Scientist: The target is an N-acetyltransferase from Pseudidiomarina, possibly just one domain of it, and the binder is a 68-residue miniprotein.

Target sequence: MGLNSDLLTLKSDKIVLQKVSLNDVSFLLELLNDPDFITNIGDRGVRTKEQTQAYLEKGVLNQPDYLGLWAIRAADDGYPMGVISVLKRDFLEHIDLGYALLRNARGQGVARCAAFLMLSYLTGKKGVGIVDAIVNPNNQASINLLLKLNFVDIGYVLNPEHERLKLYRYLND

Starting binder: VAYAFVAEKDGERDEDTAPFSVRDLPVVEKGLRTYRRERAAGRNTPDFREGLARHLRIYRRLRAEAAQ

Backbone model:
């Protein structure tokens, strides 16, 4: 049995957020192989649509509730623009939010809009009190965006590969 | 496993990834409240203190610019 969760859609004037599905394989393959994604987030080792589908089925599509990957889509025509991730990692005390855009969606305020919409959902309807974000210390653009989303710098964390990552925190006010 | 990430479009920064400007004052003020809540809850690492001090400097600069 494939993914059987109800399709929840978070909406704004500019974009919508929906959990990714197997219909998203083509754009996810493009995103996961974007050189900026690989440099700043990592190489997932997928190179074909079949490998991308397996990647999603193995660890993404089986995540419950709000966890997993959410496609960012244009509100007018549903065109894919990137992803928001909401994950609970073993090495972090709280859930964390991440985002990545396809190249043609950058520079248009989309990441801020998507992150704000997801934060509003998590802290509002889901009652989440704390949302963290981890970021490469060298990624000043992402750090600036986190600060503009009211995350604050709470230091460093080590991932399982012993890399030092910056840890930012959003508190539900 | 995805991290928080925004890549610039061919070296170009947008409004959301640029440094704070005067229009960001409400956001900076909310960030200061968050820093103060974390401090009141006991957070006092050197990185935390540096982050708070940097936010205060940004706030003071933007207040001065807004007064022009």
């Amino acid at each position: 049995m494939g993914l059987n969760s109800d399709l929840l859609t978070l909406k704004s004037d500019k974009i919508v957020l929906q959990k990714v599905s197997l219909n998203d394989v083509s754009f996810l393959l493009e995103l996961l192989n974007d050189p900026d994604f690989i440099t700043n987030i990592g190489d997932r080792g997928v190179r074909t649509k079949e490998q991308t589908q397996a990647y999603l089925e193995k660890g993404v599509l089986n995540q419950p509730d709000y966890l997993g990957l959410w496609a960012i889509r244009a509100a007018d025509d549903g065109y894919p623009m990137g992803v928001i991730s909401v994950l609970k990692r073993d090495f972090l005390e709280h859930i964390d939010l991440g985002y990545a855009l396809l190249r043609n969606a950058r520079g248009q305020g989309v990441a801020r809009c998507a992150a704000f919409l997801m934060l509003s959902y998590l802290t509002g309807k889901k009652g989440v009190g704390i949302v963290d974000a981890i970021v490469n210390p060298n990624n000043q653009a992402s750090i600036n965006l986190l600060l503009k989303l009211n995350f604050v710098d709470i230091g460093y964390v080590l991932n399982p590969e012993h890399e030092r990552l910056k840890l930012y925190r959003y508190l539900n006010d | 496993v995805a991290y928080a990430f925004v890549a610039e479009k061919d070296g170009e920064r947008d409004e959301d990834t640029a440094p704070f400007s005067v229009r960001d004052l409400p956001v900076v003020e909310k960030g200061l409240r968050t820093y103060r809540r974390e401090r009141a809850a006991g957070r006092n690492t050197p990185d935390f203190r540096e982050g708070l001090a940097r936010h205060l400097r940004i706030y003071r600069r933007l207040r001065a610019e807004a007064a022009q």

Where is the site?

Colleague: It spans target helices, strands and loops. The binder's long opening loop runs past target Y99 toward K148, and its helices lie over the region from N150 to D173. Every structure and binding outcome here is predicted, and none is measured.

Scientist: What does V1M do, at the tip of that loop?

Colleague: Predicted binding is about the same. Binder residue 1 keeps its backbone hydrogen bond to target R44, while its packing moves from R89 to L69 and L87. Those leucines suit methionine but bring no clear gain, so the starting design remains the current lead.

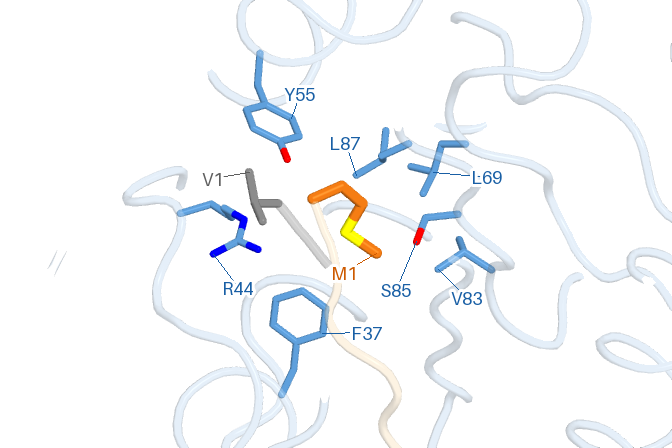
V1M near target R44, L69 and L87, with the old side chain gray, the new one orange and target residues blue. These views use one predicted model apiece and draw its polar contacts as dashes; the description keeps to bonds found in a majority of the models.

Scientist: And F5P, further along?

Colleague: This candidate is also predicted to bind about as well, and is not kept. Binder F5 packs against target D36, N40, I41 and A100, with a backbone hydrogen bond to Y99. Proline has no amide hydrogen to donate and only grazes Y99, V135, N139 and S142. The contacts don't explain why so much is lost so cheaply.

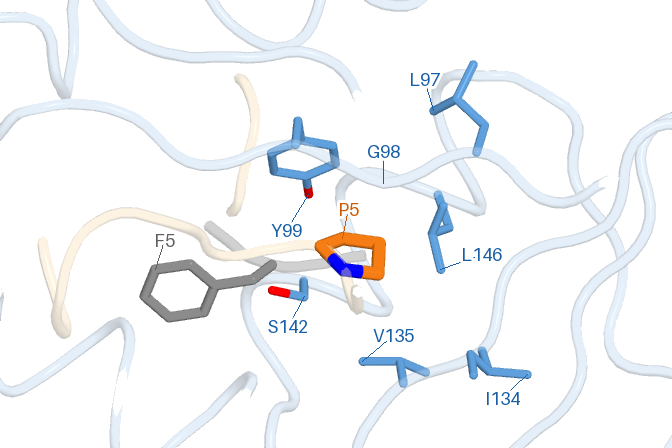
F5P with target Y99, V135 and S142.

Scientist: What about F20K, late in the loop?

Colleague: It is predicted to bind far worse. Binder F20 rests on target L147 and K148, whereas the lysine candidate has no reliable placement. Probably this patch needs hydrophobic cover, and a positive charge beside K148 is unwelcome.

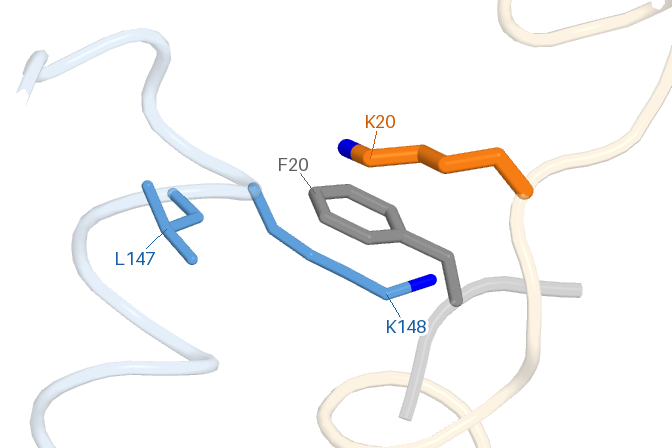
F20K beside target L147 and K148.

Scientist: How do the loop mutations V6F and A18S fare together?

Colleague: Worse binding is predicted. In the current lead, binder V6 packs on target Y99 and its backbone bonds to S142, while binder A18 makes a backbone hydrogen bond to K148. The candidate's pose is uncertain, and neither mutation can be singled out.

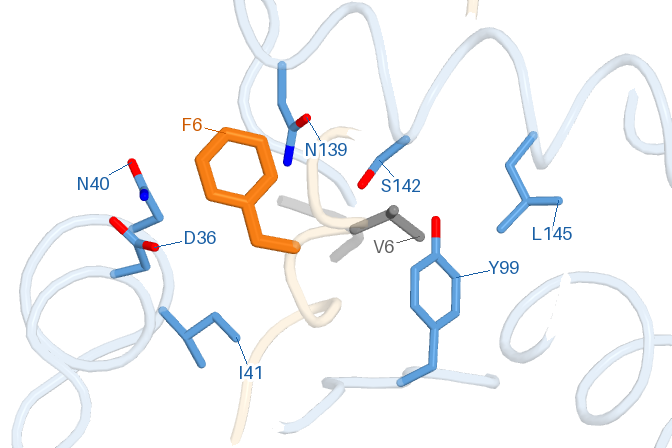
V6F with target N40, Y99 and S142.

Scientist: What happens with F48M, in the second helix?

Colleague: The candidate is predicted to bind better and becomes the current lead. Phenylalanine only brushes target D153 and I154, but methionine packs against I154, perhaps because a flexible chain fits that branched side chain more readily. Meanwhile, binder T34 loses target L171, and binder R43 leaves both I154 and the like-charged R169, which may ease repulsion.

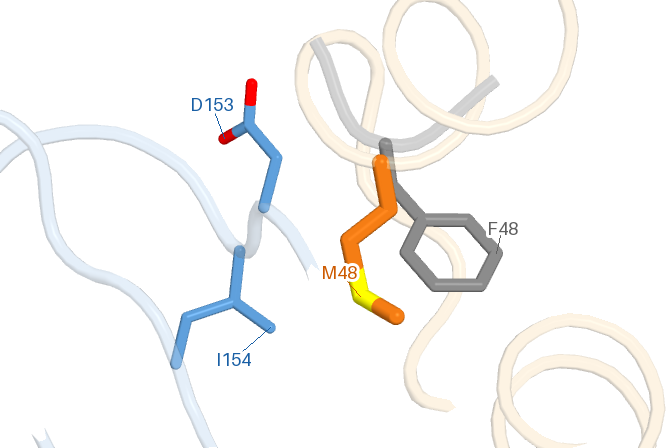
F48M beside target D153 and I154.

Scientist: And V6W, back in the loop?

Colleague: The prediction is essentially unchanged, so valine stays. Binder V6 has backbone hydrogen bonds to target Y99 and S142 and packs on Y99. Tryptophan instead lies against D36, F37, N40, A100 and R106. Binder R13 also picks up target G107 through G109 as binder D14 leaves G107. The loop seems to trade one arrangement for a comparable one.

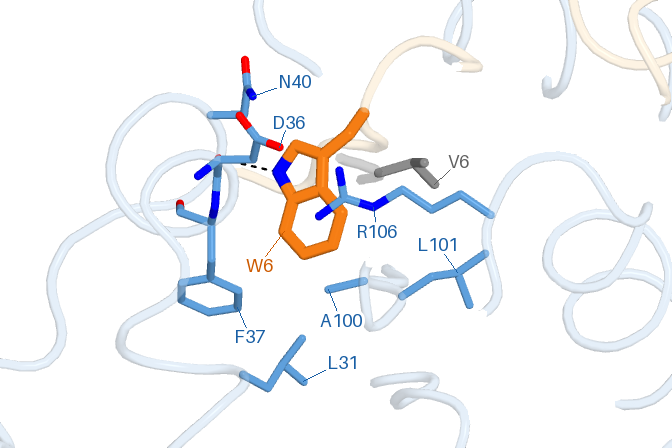
V6W near target D36, F37 and R106, with the old binder laid onto the new pose.

Scientist: What of V1I with M48F?

Colleague: That pair is predicted to bind worse. Binder residue 1 goes from faint contact to a backbone hydrogen bond with target R44, and residue 48 packs on I154 either way. Binder T34 and R43 regain packing, and E38 pairs with target R169, yet these additions don't pay off. Undoing the helpful methionine is a plausible cause, though V1I may contribute.

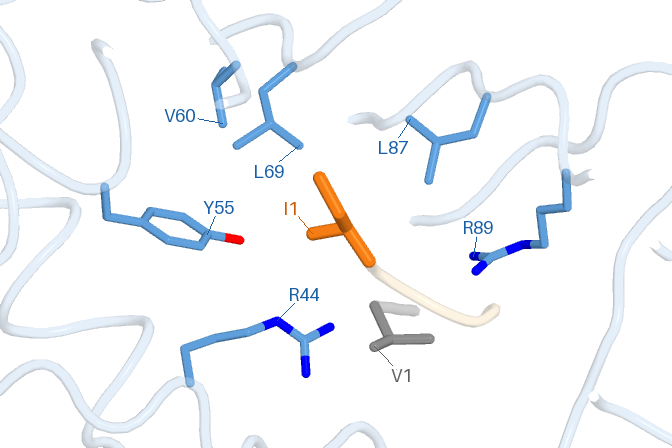
V1I near target R44, L87 and R89, with the old binder laid onto the new pose.

Scientist: How about E15K in the loop with G31K in the first helix?

Colleague: Predicted binding is far worse. Binder E15 normally bonds through its backbone to target K148, and binder G31 just skims N150 and V152. With both lysines, no dependable pose emerges. Added positive charge near K148 or crowding at position 31 could be responsible.

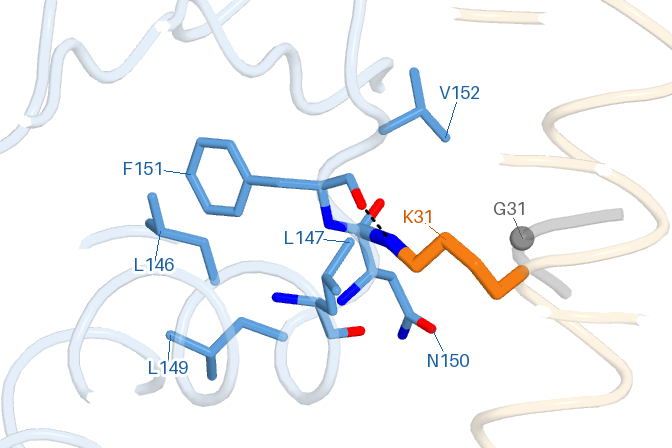
G31K near target L147, N150 and V152.

Scientist: What does R37Y do in that helix?

Colleague: It is predicted to bind better, making this the current lead. Arginine's salt bridge to target D173 gives way to tyrosine packing on L171. Binder T34 also regains L171, and binder E38 forms a salt bridge with target R169, although binder R43 comes near that positive charge again. Covering the leucine may be worth more than the old ion pair.

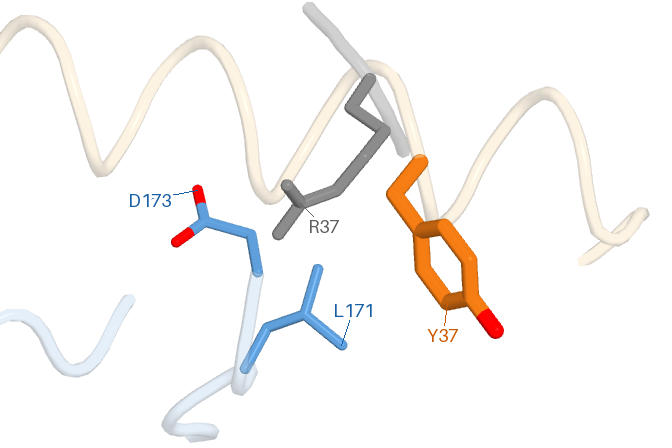
R37Y beside target L171 and D173.

Scientist: And E15M with D24S?

Colleague: Far worse binding is predicted for these two. Binder E15 has a backbone hydrogen bond to target K148, and D24, in the first helix, forms a salt bridge with it. The candidate cannot be placed with confidence. Removing both acids near that lysine may be the trouble, but their shares are unknown.

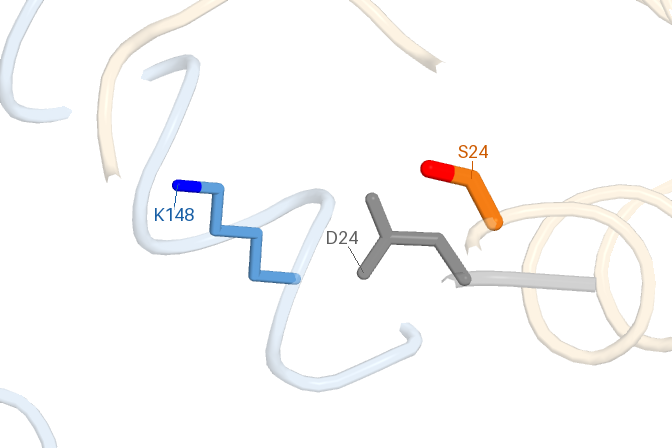
D24S beside target K148.

Scientist: What about K30M, in the same helix?

Colleague: This one is predicted to bind worse. Both side chains pack on target N150, and binder F5 even gains contact with target F37. Lysine's charged tip may suit these polar surroundings better, but the contacts don't settle it.

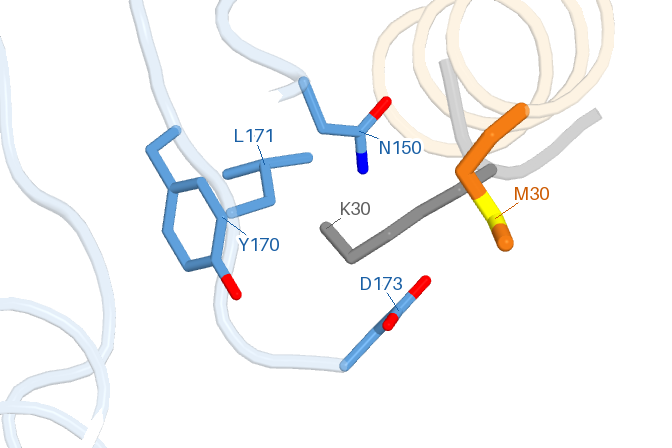
K30M with target N150, Y170 and D173.

Scientist: And T34V, a turn further on?

Colleague: The candidate is predicted to bind far worse. Valine packs on target V152 and L171 just as threonine does, and binder F5 adds a backbone hydrogen bond to target S142. The swap replaces a hydroxyl with a methyl at nearly the same size, so the hydroxyl may matter, though no contact shows how.

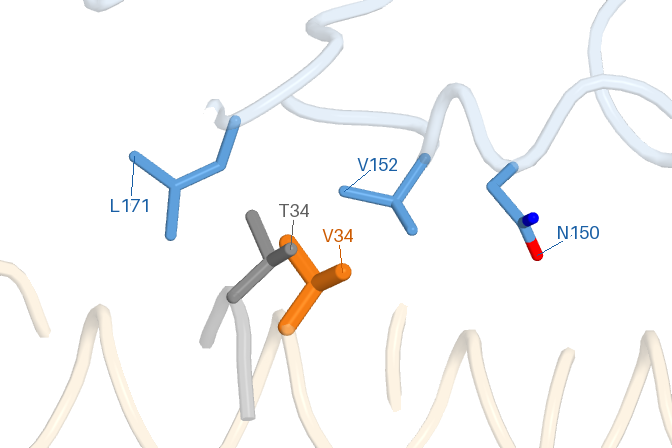
T34V with target N150, V152 and L171.

Scientist: How does V1H fare?

Colleague: Worse, according to the binding prediction. Valine only grazes target I41, and histidine is similarly loose against I41, R44 and N159. It gains no firm hold, but such faint contacts don't account for the decline.

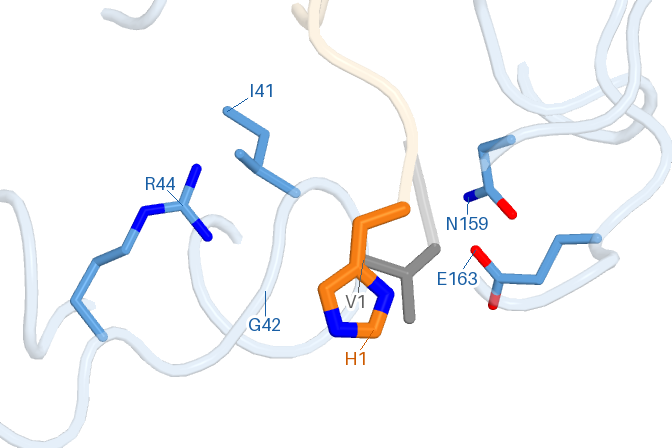
V1H near target I41, R44 and N159.

Scientist: What about E8D and F20L, both in the loop?

Colleague: Together they are predicted to bind far better, and the candidate becomes the current lead. Binder E8 hardly reaches target R106, whereas the shorter aspartate packs on L101. Leucine at 20 keeps target L147 and K148 and adds N144. Binder A18 gains a backbone hydrogen bond to N144, while binder D24 loses its salt bridge to K148. The loop may sit more snugly on that target helix, but neither mutation can take the credit alone.

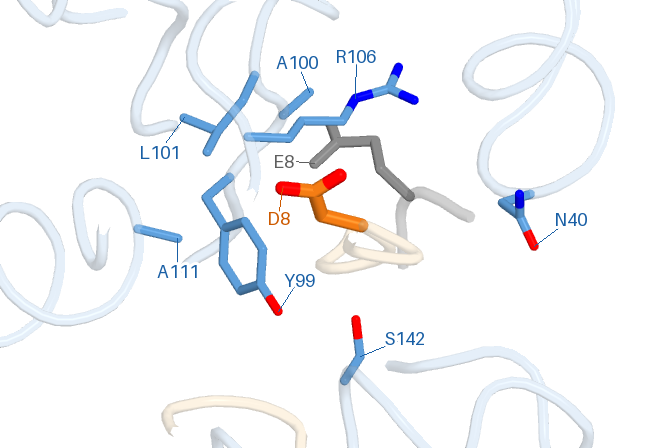
E8D with target Y99, L101 and R106.

Scientist: And T17Q nearby?

Colleague: Predicted binding hardly moves, so threonine stays. Glutamine keeps the packing on target A141 and the backbone bond to N144, and adds a hydrogen bond to Y99. Binder A4 and V6 gain packing too, but binder D8 leaves target L101 and approaches the like-charged D36. Gains and losses may cancel.

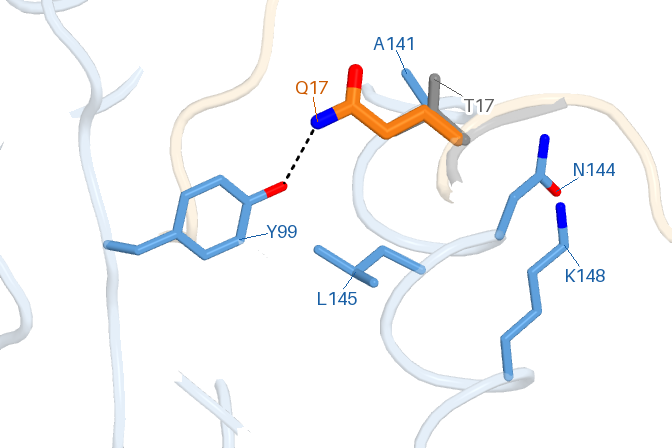
T17Q with target Y99, A141 and N144.

Scientist: What happens with L20G?

Colleague: It is predicted to bind far worse. Leucine covers target N144, L147 and K148, and with glycine the binder finds no convincing pose. Glycine removes the side chain and loosens the backbone. Together with the lysine result, this suggests position 20 is a hydrophobic anchor.

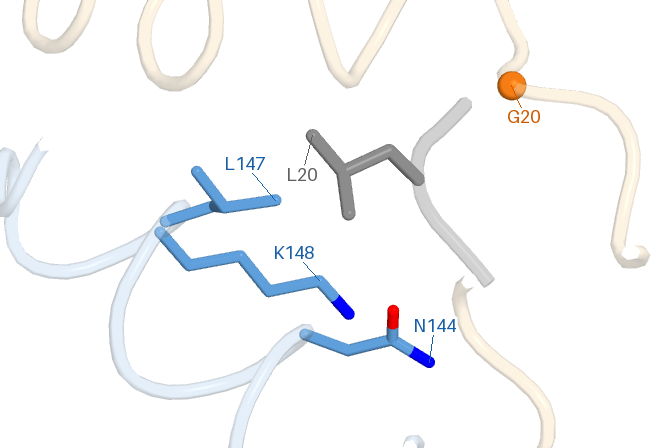
L20G near target N144, L147 and K148, with the variant laid onto the earlier design's pose.

Scientist: And H55N, in the second helix?

Colleague: The prediction is for worse binding. Histidine lightly touches target L147 and V152, while asparagine makes no lasting contact and the pose shifts. Binder A4 and F5 gain contacts, but binder D8 loses target L101, L20 loses N144, and R33 loses a salt bridge to D173. Histidine may help position the binder despite touching so little.

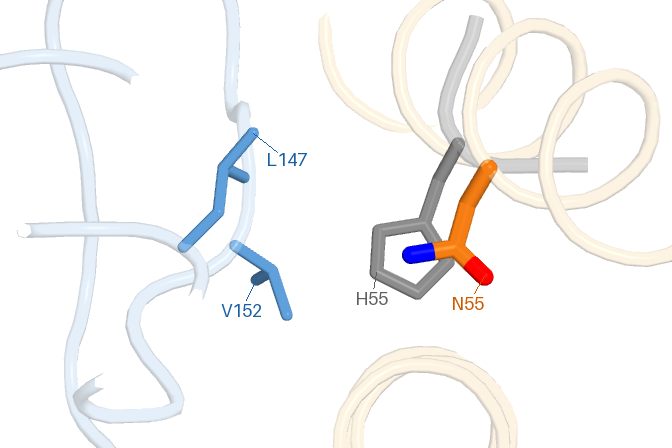
H55N near target L147 and V152.

Scientist: What about V6L with G31I?

Colleague: This pair is predicted to bind far worse. Both positions go from faint contact to packing: binder L6 on target Y99, L101 and A111, and binder I31 on L147 and V152. However, binder Y3 loses target R89, D8 loses L101, and L20 loses N144. The added bulk may displace better contacts, though either mutation could be the cause.

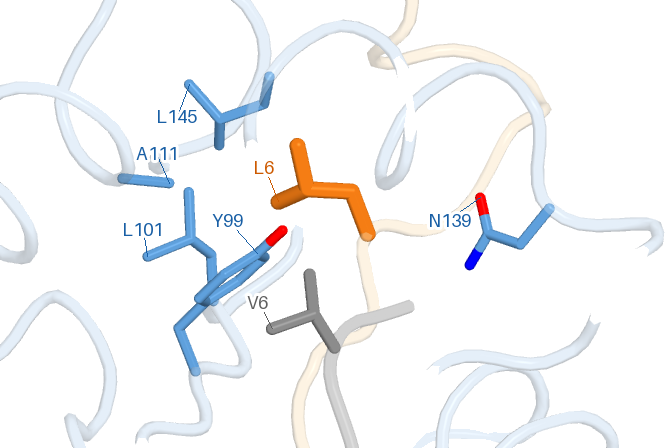
V6L with target Y99, L101 and A111, with the old binder laid onto the new pose.

Scientist: Which design comes out best overall?

Colleague: The one carrying F48M, R37Y, E8D and F20L. It is predicted to bind far better than the start, with a confidently modelled interface.

Its sequence is: VAYAFVADKDGERDEDTAPLSVRDLPVVEKGLRTYRYERAAGRNTPDMREGLARHLRIYRRLRAEAAQ

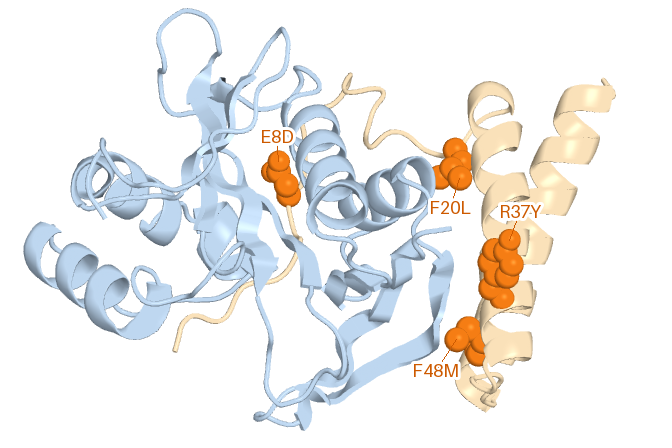
The final complex, with the target pale blue, the binder pale orange and side chains that differ from the start as orange spheres.

Scientist: So what does this target want from a binder?

Colleague: The predictions favor a hydrophobic side chain at binder position 20, against target N144, L147 and K148, with leucine there and aspartate at 8 the best pairing tried. Binder residues 15 to 18 support that patch through backbone hydrogen bonds to N144 and K148. On the helices, they favor tyrosine at 37 over target L171, methionine at 48 on I154, threonine at 34 on V152 and L171, lysine at 30 and histidine at 55. Salt bridges line the site, joining binder D16, R33, E38 and R54 to target R112, D173, R169 and D153, respectively.

The predictions disfavor lysine or glycine at 20, valine at 34, methionine at 30, asparagine at 55 and histidine at 1. Replacing binder G31, E15 or D24 looks risky, though those mutations only appear in pairs. The early loop tolerates some large changes, but extra contacts there do not by themselves bring better predicted binding.